Researcher: The target is the C-deglycosylation enzyme beta subunit, from Bacteria. Its sequence is: MGLALRLNFVDVVCDDSLKNFWANGKKIGYQFDVRLSYYRGHFLSTIDEIGVKVDGVDVPAENISLCLDGKEYGVAELHDLVNVFWPIIEPATIKVFQPGGLSEEEHDVDFTLYFRSPYMALSETEYQSIDSCGSKRLNVQN

The binder is a nanobody, numbered straight along the chain shown rather than by an antibody scheme. The starting sequence, and so the first working design, is: DVQLVESGGGLVQPGGSLRLSCAASESDLSGRGIAWYRQGPGEQRELVAVIFGFGSTEYADSVKGRFTISRDNAKNMVYLLMSNLRPEDTAVYYCNRRNEKPWGQGTQVTVSS

Predicted structure:
Amino acid sequence: MGLALRLNFVDVVCDDSLKNFWANGKKIGYQFDVRLSYYRGHFLSTIDEIGVKVDGVDVPAENISLCLDGKEYGVAELHDLVNVFWPIIEPATIKVFQPGGLSEEEHDVDFTLYFRSPYMALSETEYQSIDSCGSKRLNVQN
Amino acid sequence: DVQLVESGGGLVQPGGSLRLSCAASESDLSGRGIAWYRQGPGEQRELVAVIFGFGSTEYADSVKGRFTISRDNAKNMVYLLMSNLRPEDTAVYYCNRRNEKPWGQGTQVTVSS
Repeated sequence: MGLALRLNFVDVVCDDSLKNFWANGKKIGYQFDVRLSYYRGHFLSTIDEIGVKVDGVDVPAENISLCLDGKEYGVAELHDLVNVFWPIIEPATIKVFQPGGLSEEEHDVDFTLYFRSPYMALSETEYQSIDSCGSKRLNVQN
Repeated sequence: DVQLVESGGGLVQPGGSLRLSCAASESDLSGRGIAWYRQGPGEQRELVAVIFGFGSTEYADSVKGRFTISRDNAKNMVYLLMSNLRPEDTAVYYCNRRNEKPWGQGTQVTVSS
């Protein structure tokens, strides 16, 4: 049993969202969409942890970005983004830099996300951790 | 894939201290959270402490104020500093990423006179 609260409001990893992406004619990575498993949106700075594992292999943090409203944010900067809001109705796109992308077959995607809810204070200085992780077996889309 | 190895356990008297270590074989701990769990004789495994990928921490009520989890990213290590140990802290201690299997061998901590 974890210390984080899991609310199970939504299916975190979106169906049919796994696809490769290209730059300068080369396949440079892949992406998928995720939802917050909560009833309200949050600023990106509330994120305590974000991670991606595909087919049992961890993606290095420096190769992950979170994309909202056409803007891409690296994992290392998320904690400082006090003014970037993730609305509850808007899926975010997780982009992974990986030359060659993923093969066009099914892949197991494990997404890790924990954040603090400013609406659930545990004390004057602590907030409840929320488990917004999800896993899904997805086919690469075109 | 990340392989996690626990060490630093031993026999200690009540009121004593120990520091447990969690070593990763790769640099995969960056950005990812690590938790310490423990399982006492005849008990279920319970979560003891968490350090999240970005460095924030949480503790079970039973160890708050006595245990400190910390991370050294340069060494790719996570530590559990246990102070003011009590007999009920006797258990095999495991580190793992949250909600992940399989478990390592763990490291035995025994608090006894």

Modeller: Everything said here about structure or binding comes from a structure prediction model; no assay has measured any of it.

Researcher: Take G53R first, in CDR2. It replaces the smallest residue with a long, positively charged one. How does it fare?

Modeller: It ranks lower than the working design, so Gly53 stays. In the working design, the backbone of Gly53 hydrogen-bonds to the backbone of the target's Asp48 and also to the target's Glu49. Arg53 loses both bonds and rests against the target's Glu49 and Val75 instead. The likely reason is size: a bulky side chain seems to cost this tight spot its backbone pairing, and the attraction between arginine and acidic residues doesn't make up for it.

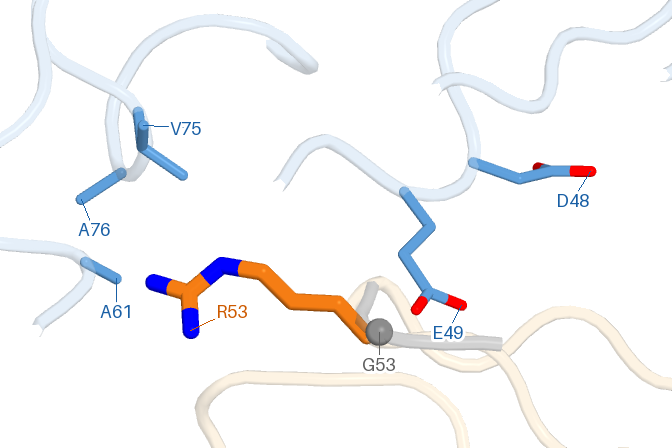
Close-up of G53R, with the old side chain in gray, the new one in orange and target residues in blue, among them Asp48, Glu49 and Val75. These views use one predicted model apiece and draw its polar contacts as dashes; only those that persist from model to model count as bonds in the text.

Researcher: Next is a double mutation in CDR2, F54W/S56P. One aromatic replaces another, and a small polar residue becomes a rigid proline.

Modeller: Predicted binding is weaker, and neither mutation is kept. Phe54 lies against the target's Ile47, Asp48, Val75 and Leu78. Trp54 still covers much of that patch, adding Glu49, Ala76 and His79 but giving up Leu78. Ser56 hydrogen-bonds to the target's Asp48, while Pro56 only touches it. Gly53 also loses its backbone bond to the target's Glu49. Proline has no side-chain group to replace serine's hydrogen bond, which may contribute, but the round can't say which mutation does the harm.

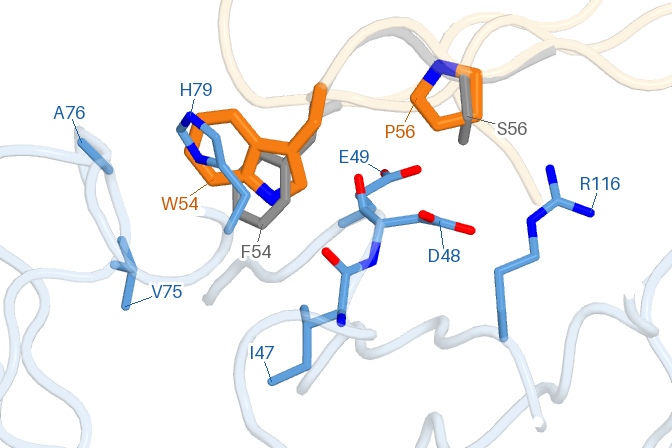
Close-up of F54W/S56P, with the target's Asp48, Val75, Ala76 and His79 among the residues drawn.

Researcher: What about F54L on its own? That trades a flat ring for a smaller, flexible greasy side chain.

Modeller: The ranking hardly moves, so the working design keeps Phe54. Leu54 still meets the target's Ile47, Asp48 and Leu78, swaps Val75 for His79, and keeps the backbone pairing with Asp48. Elsewhere, the binder's Arg32 loses its salt bridge with the target's Glu49. Both side chains are greasy and fill space, which probably explains why they come out level.

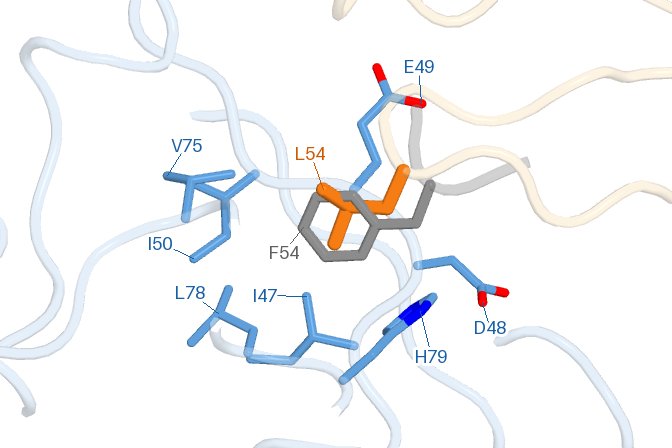
Close-up of F54L, with the target's Ile47, Asp48, Leu78 and His79 among the residues drawn.

Researcher: Now CDR3. R98V swaps a long, charged side chain for a short, greasy one.

Modeller: It ranks far lower, and Arg98 stays. In the working design, Arg98 lies along the target's Tyr114. With Val98 the model finds no binding pose it trusts, so there are no new contacts to read. Valine is probably too short to cover the tyrosine as arginine does, though a single lost contact doesn't fully explain so large a drop.

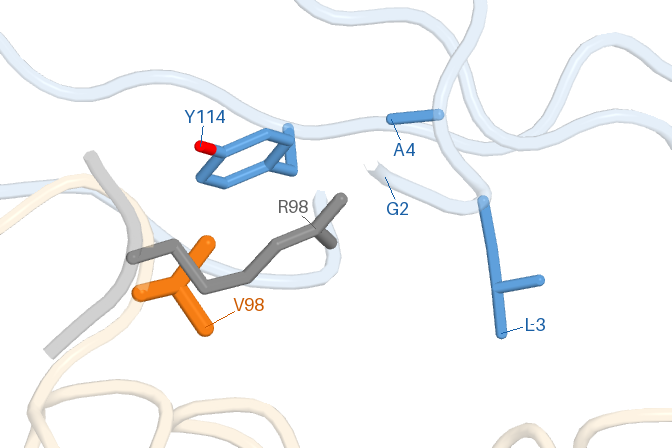
Close-up of R98V, with the target's Gly2, Leu3, Ala4 and Tyr114.

Researcher: E58N, at the end of CDR2, removes a negative charge but keeps a polar side chain. Does that matter?

Modeller: Not noticeably: the two designs rank level, and Glu58 is retained. Glu58 touches the target's Leu3 and forms a salt bridge with its Arg116. Asn58 also touches Leu3, and its side chain hydrogen-bonds to Arg116 and to the backbone of Leu3. The new hydrogen bonds plausibly offset the lost charge pairing.

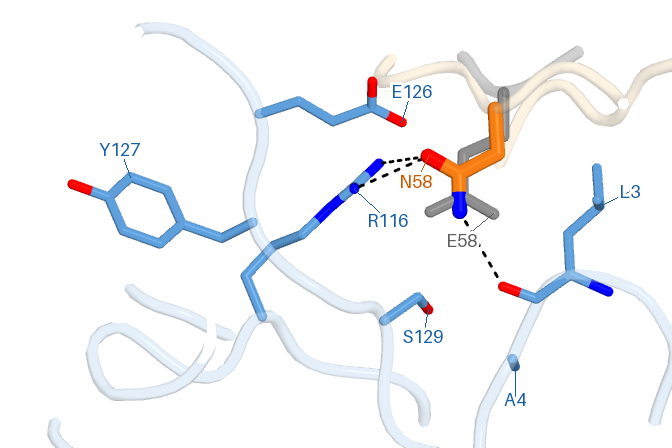
Close-up of E58N, with the target's Leu3 and Arg116 among the residues drawn.

Researcher: The next round pairs G33V in CDR1 with G53Y in CDR2, so two glycines gain side chains.

Modeller: Predicted binding is weaker, and both glycines stay. Val33 keeps the backbone hydrogen bond to the target's Glu49 that Gly33 makes, and also leans on that residue. Tyr53 loses both of Gly53's backbone bonds. Its side chain instead hydrogen-bonds to the backbones of the target's Ile47 and His79. The whole pose shifts, and Arg32 gives up its salt bridge with Glu49. Added bulk may be what pushes the loops out of place, but the pair can't be separated here.

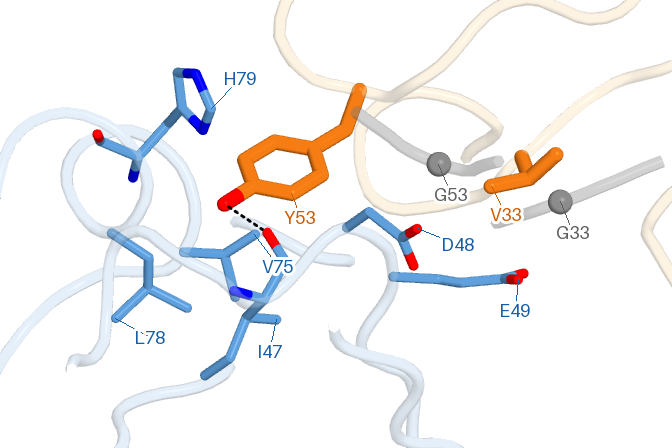
Close-up of G33V/G53Y, with the target's Ile47, Asp48, Glu49 and His79 among the residues drawn.

Researcher: F54L/S56Y combines the leucine already seen at 54 with a large aromatic in place of Ser56. What happens?

Modeller: This one ranks higher, so Leu54 and Tyr56 both enter the working design. Leu54 keeps its backbone pairing with the target's Asp48 and covers Asp48, Val75, Leu78 and His79. Ser56 had a hydrogen bond to Asp48; Tyr56 instead spreads over Asp48 and the target's Arg116. Arg98 gains a salt bridge with the target's Glu49, while Arg32 loses one there. Since F54L alone made little difference, Tyr56 is the likelier source of the gain, perhaps through its larger contact surface, but S56Y hasn't been isolated.

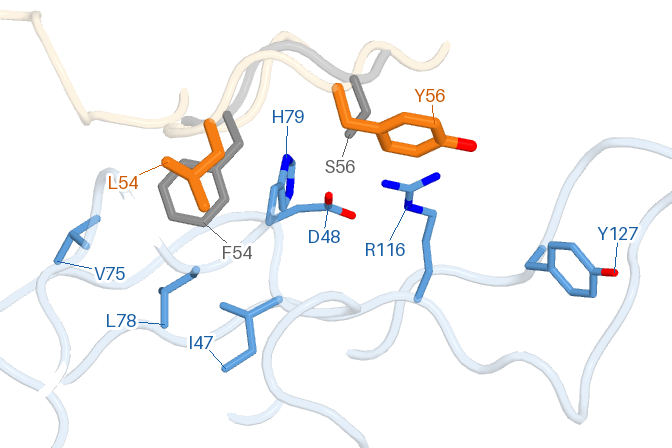
Close-up of F54L/S56Y, with the target's Asp48, Val75, Leu78, His79 and Arg116 among the residues drawn.

Researcher: With those two in place, consider F52E in CDR2, a negative charge where there was an aromatic ring.

Modeller: The design drops a long way in the ranking, and Phe52 stays. Phe52 sits against the target's Asp48 and Tyr114. With Glu52, no trustworthy pose emerges. Glutamate gives up the ring and would bring a negative charge close to the acidic Asp48, so repulsion is a reasonable suspicion.

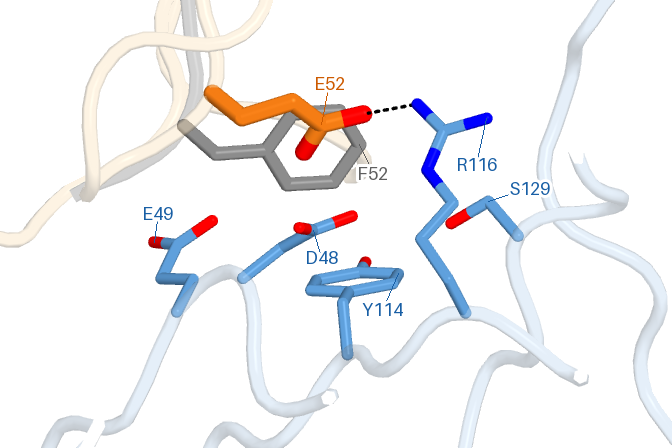
Close-up of F52E, with the target's Asp48, Glu49 and Tyr114 among the residues drawn.

Researcher: L54N/R98Y changes CDR2 and CDR3 together: a greasy residue turns polar, and a charged one turns aromatic.

Modeller: It ranks far lower, and neither mutation is adopted. Leu54 had covered the target's Asp48, Val75, Leu78 and His79, while Arg98 had touched Tyr114 and paired with Glu49. The model offers no reliable pose for the double mutant. Polar asparagine suits the greasy Val75 and Leu78 poorly, which may be part of the problem, but this round alone can't assign the blame.

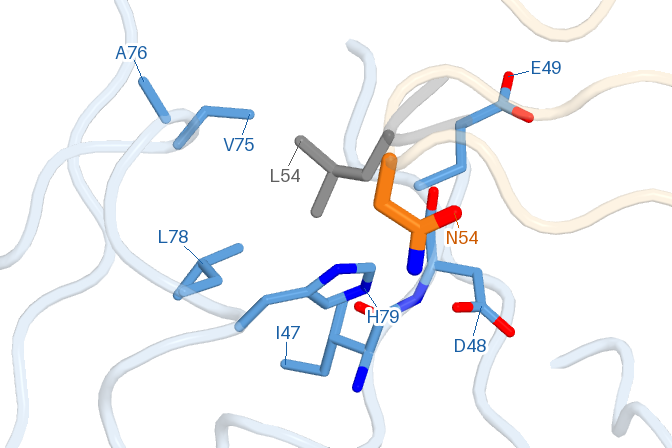
Close-up of L54N from the L54N/R98Y round, laid onto the earlier design's pose, with the target's Asp48, Val75, Leu78 and His79 among the residues drawn.

Researcher: F52Y keeps the ring at position 52 and adds a hydroxyl group. Is that enough to matter?

Modeller: Yes, predicted binding is stronger, and Tyr52 joins Leu54 and Tyr56 in the working design. Phe52 touched the target's Asp48 and Tyr114; Tyr52 touches both and Glu49 as well. Nearby, the binder's Glu58 picks up a hydrogen bond to the target's Ser129. Tyrosine keeps the aromatic surface, and its polar hydroxyl is probably more at ease beside acidic residues.

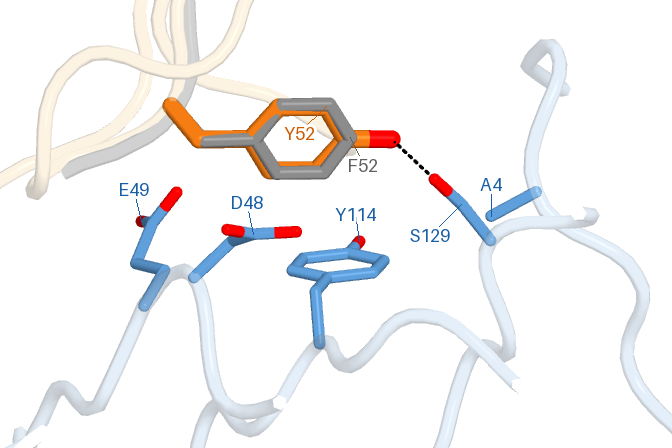
Close-up of F52Y, with the target's Asp48, Glu49, Tyr114 and Ser129 among the residues drawn.

Researcher: Then R98Y by itself, on this newer working design?

Modeller: It ranks about level, so Arg98 remains. Arg98 lies on the target's Tyr114. Tyr98 does too, while also touching Gly2 and hydrogen-bonding through its side chain to the backbones of Leu3 and Ala4. Against that, Tyr52 loses its contact with the target's Glu49. A large aromatic seems able to cover Tyr114 about as well as arginine. This also points to L54N as the likelier culprit in the earlier pair, although Phe52 was still present then.

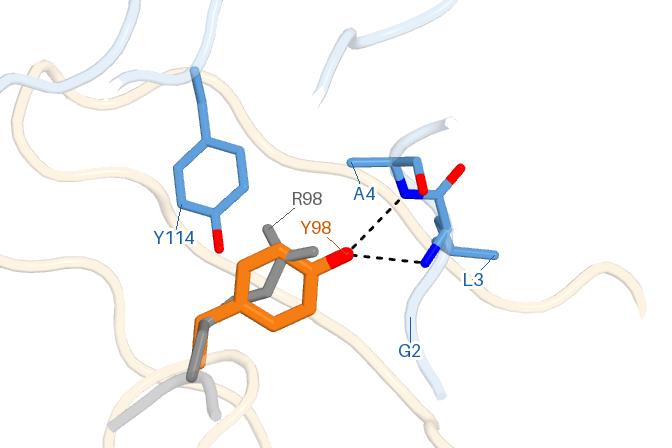
Close-up of R98Y, with the target's Gly2, Leu3, Ala4 and Tyr114.

Researcher: Y59P, at the edge of CDR2, swaps a large aromatic for a rigid proline.

Modeller: There is no real change in rank, and Tyr59 stays. It makes only slight contact with the target's Leu3, and Pro59 makes no lasting contact at all. With so little at stake in the interface, a neutral result is unsurprising.

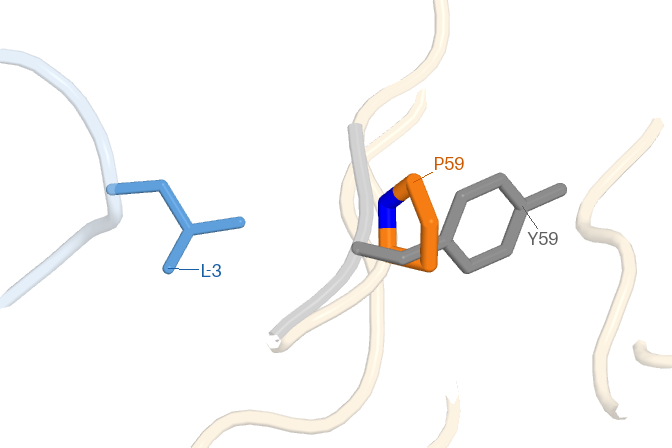
Close-up of Y59P, with the target's Leu3.

Researcher: In CDR1, R32I removes a positive charge and leaves a greasy side chain.

Modeller: The two rank nearly equal, and Arg32 is kept. It forms a salt bridge with the target's Asp58, which Ile32 can't do; the isoleucine only grazes Glu49. Leu54 also loses its contact with the target's Val75. The binder's Arg97 pairs with Asp58 too, which may be why losing one positive charge costs so little.

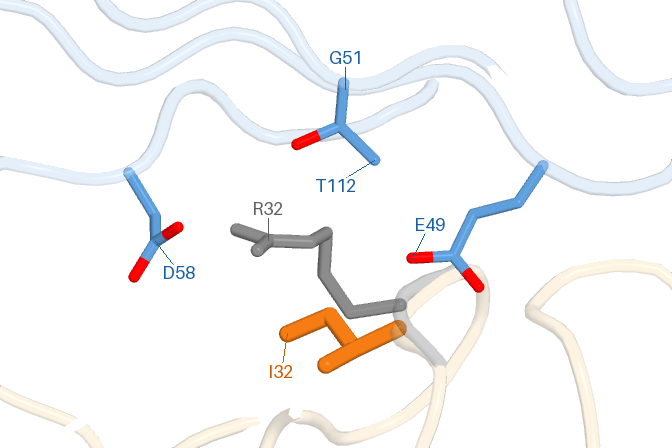
Close-up of R32I, with the target's Glu49 and Asp58 among the residues drawn.

Researcher: L54I is a subtle mutation: same atoms, but branched closer to the backbone. Does position 54 notice?

Modeller: It does: the variant ranks lower, and Leu54 stays. Ile54 keeps the backbone pairing and the contact with the target's Asp48, but loses Val75, Leu78 and His79. Tyr52 also lets go of the target's Glu49. The branch near the backbone probably leaves isoleucine with less reach toward the helix residues.

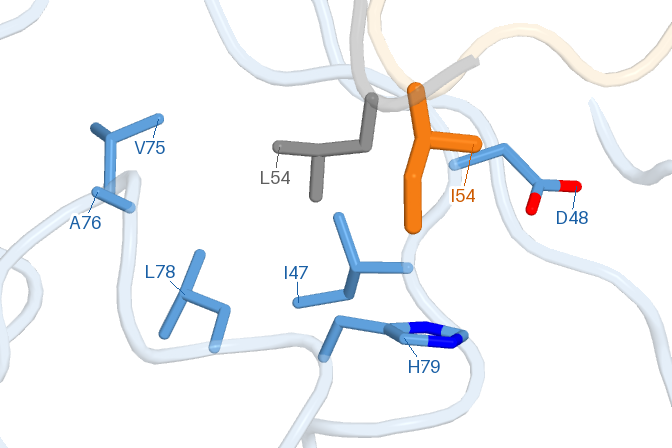
Close-up of L54I, with the target's Asp48, Val75, Leu78 and His79 among the residues drawn.

Researcher: I34M/E58A joins a change in CDR1 to the loss of nearly the whole side chain at 58.

Modeller: Predicted binding is essentially unchanged, and neither mutation is taken up. Residue 34 has no lasting contact with the target in either form. Glu58 touches the target's Leu3 and hydrogen-bonds to Ser129; Ala58 keeps only a trace of the Leu3 contact. Meanwhile Tyr52 reaches Ser129, and the side chain of Tyr56 hydrogen-bonds to the backbone of Tyr127. Those gains may balance the loss.

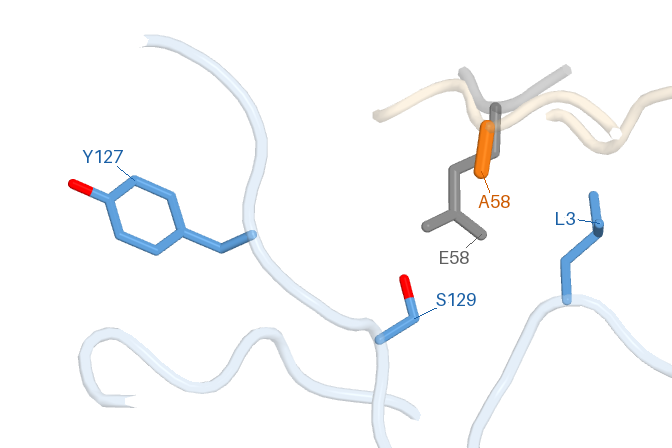
Close-up of E58A from the I34M/E58A round, with the target's Leu3, Tyr127 and Ser129.

Researcher: Y52K puts a positive charge next to the target's acidic residues, at the price of the ring.

Modeller: It ranks far lower, so Tyr52 remains. Lys52 does form a salt bridge with the target's Asp48, but the contacts with Glu49 and Tyr114 disappear. The pose shifts, Gly53 loses its backbone bond to Glu49, and Leu54 leaves Val75 and His79. One charge pair apparently can't replace the aromatic surface.

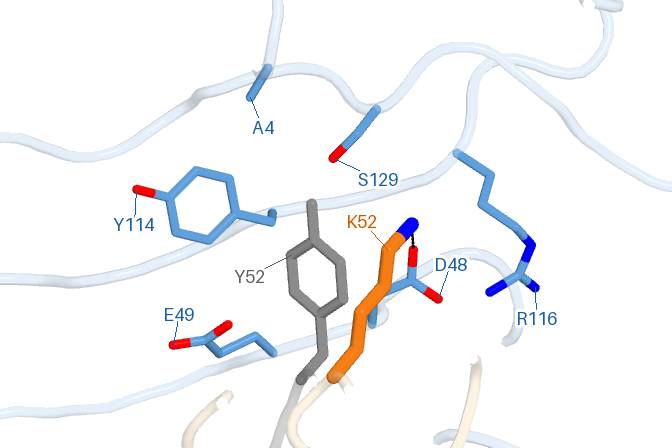
Close-up of Y52K, with the target's Asp48, Glu49 and Tyr114 among the residues drawn.

Researcher: And L54T, which is smaller and partly polar?

Modeller: Predicted binding is weaker, and Leu54 holds its place. Thr54 keeps the backbone pairing and adds a side-chain hydrogen bond to the target's Asp48, but it no longer touches Val75, Leu78 or His79. The backbone bond from Gly53 to Glu49 goes as well. A short, polar side chain is probably a poor match for the greasy part of this patch.

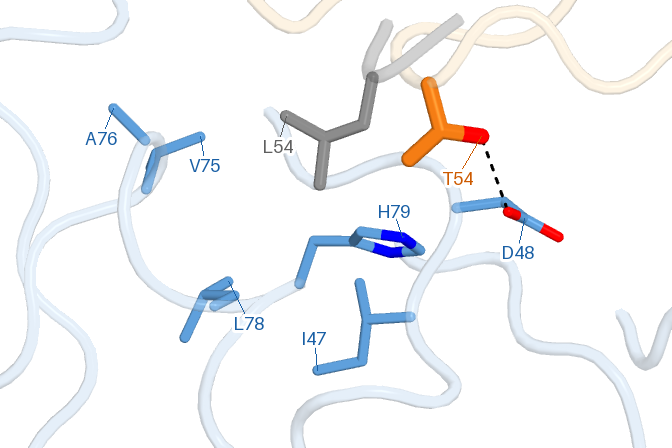
Close-up of L54T, with the target's Asp48, Val75, Leu78 and His79 among the residues drawn.

Researcher: Which design stands as the overall best?

Modeller: The one carrying F52Y, F54L and S56Y. It ranks far above the start, though the model has only moderate confidence in its interface. Its sequence is: DVQLVESGGGLVQPGGSLRLSCAASESDLSGRGIAWYRQGPGEQRELVAVIYGLGYTEYADSVKGRFTISRDNAKNMVYLLMSNLRPEDTAVYYCNRRNEKPWGQGTQVTVSS

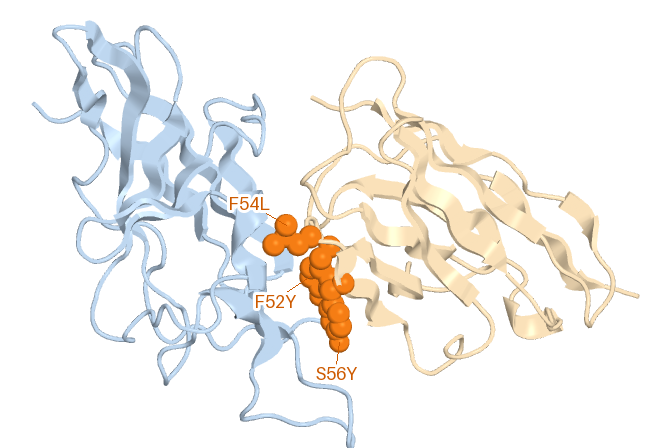
The whole final complex, with the target in pale blue, the binder in pale orange and the side chains that differ from the start as orange spheres.

Researcher: So what does this target want from a binder?

Modeller: The predictions favor a CDR2 that covers an acidic strand and the greasy helix residues beside it. Position 52 wants an aromatic ring over the target's Asp48 and Tyr114: tyrosine ranks above phenylalanine, and either charge tried there is very costly. Position 54 wants a greasy side chain that reaches Val75 and Leu78. Leucine and phenylalanine serve about equally, while isoleucine and threonine fall short; asparagine and tryptophan fared badly only in pairs, so their verdicts are less certain.

Position 53 is best left as glycine, whose backbone bonds to Asp48 and Glu49 vanish with arginine or tyrosine, though tyrosine was tried only alongside G33V. At 56, a broad tyrosine over Asp48 and Arg116 looks favorable, but it was never tested alone. Position 98 needs a side chain large enough to cover Tyr114: arginine and tyrosine rank level, and valine fails.

Positions 32, 58 and 59 tolerate change, so they offer freedom more than gain. Arg97 and Glu100 pair with the target's Asp58 and Lys53, a sensible match of charges, but no round tests them. The thing to avoid is trading greasy or aromatic coverage in CDR2 for a single charge or hydrogen bond.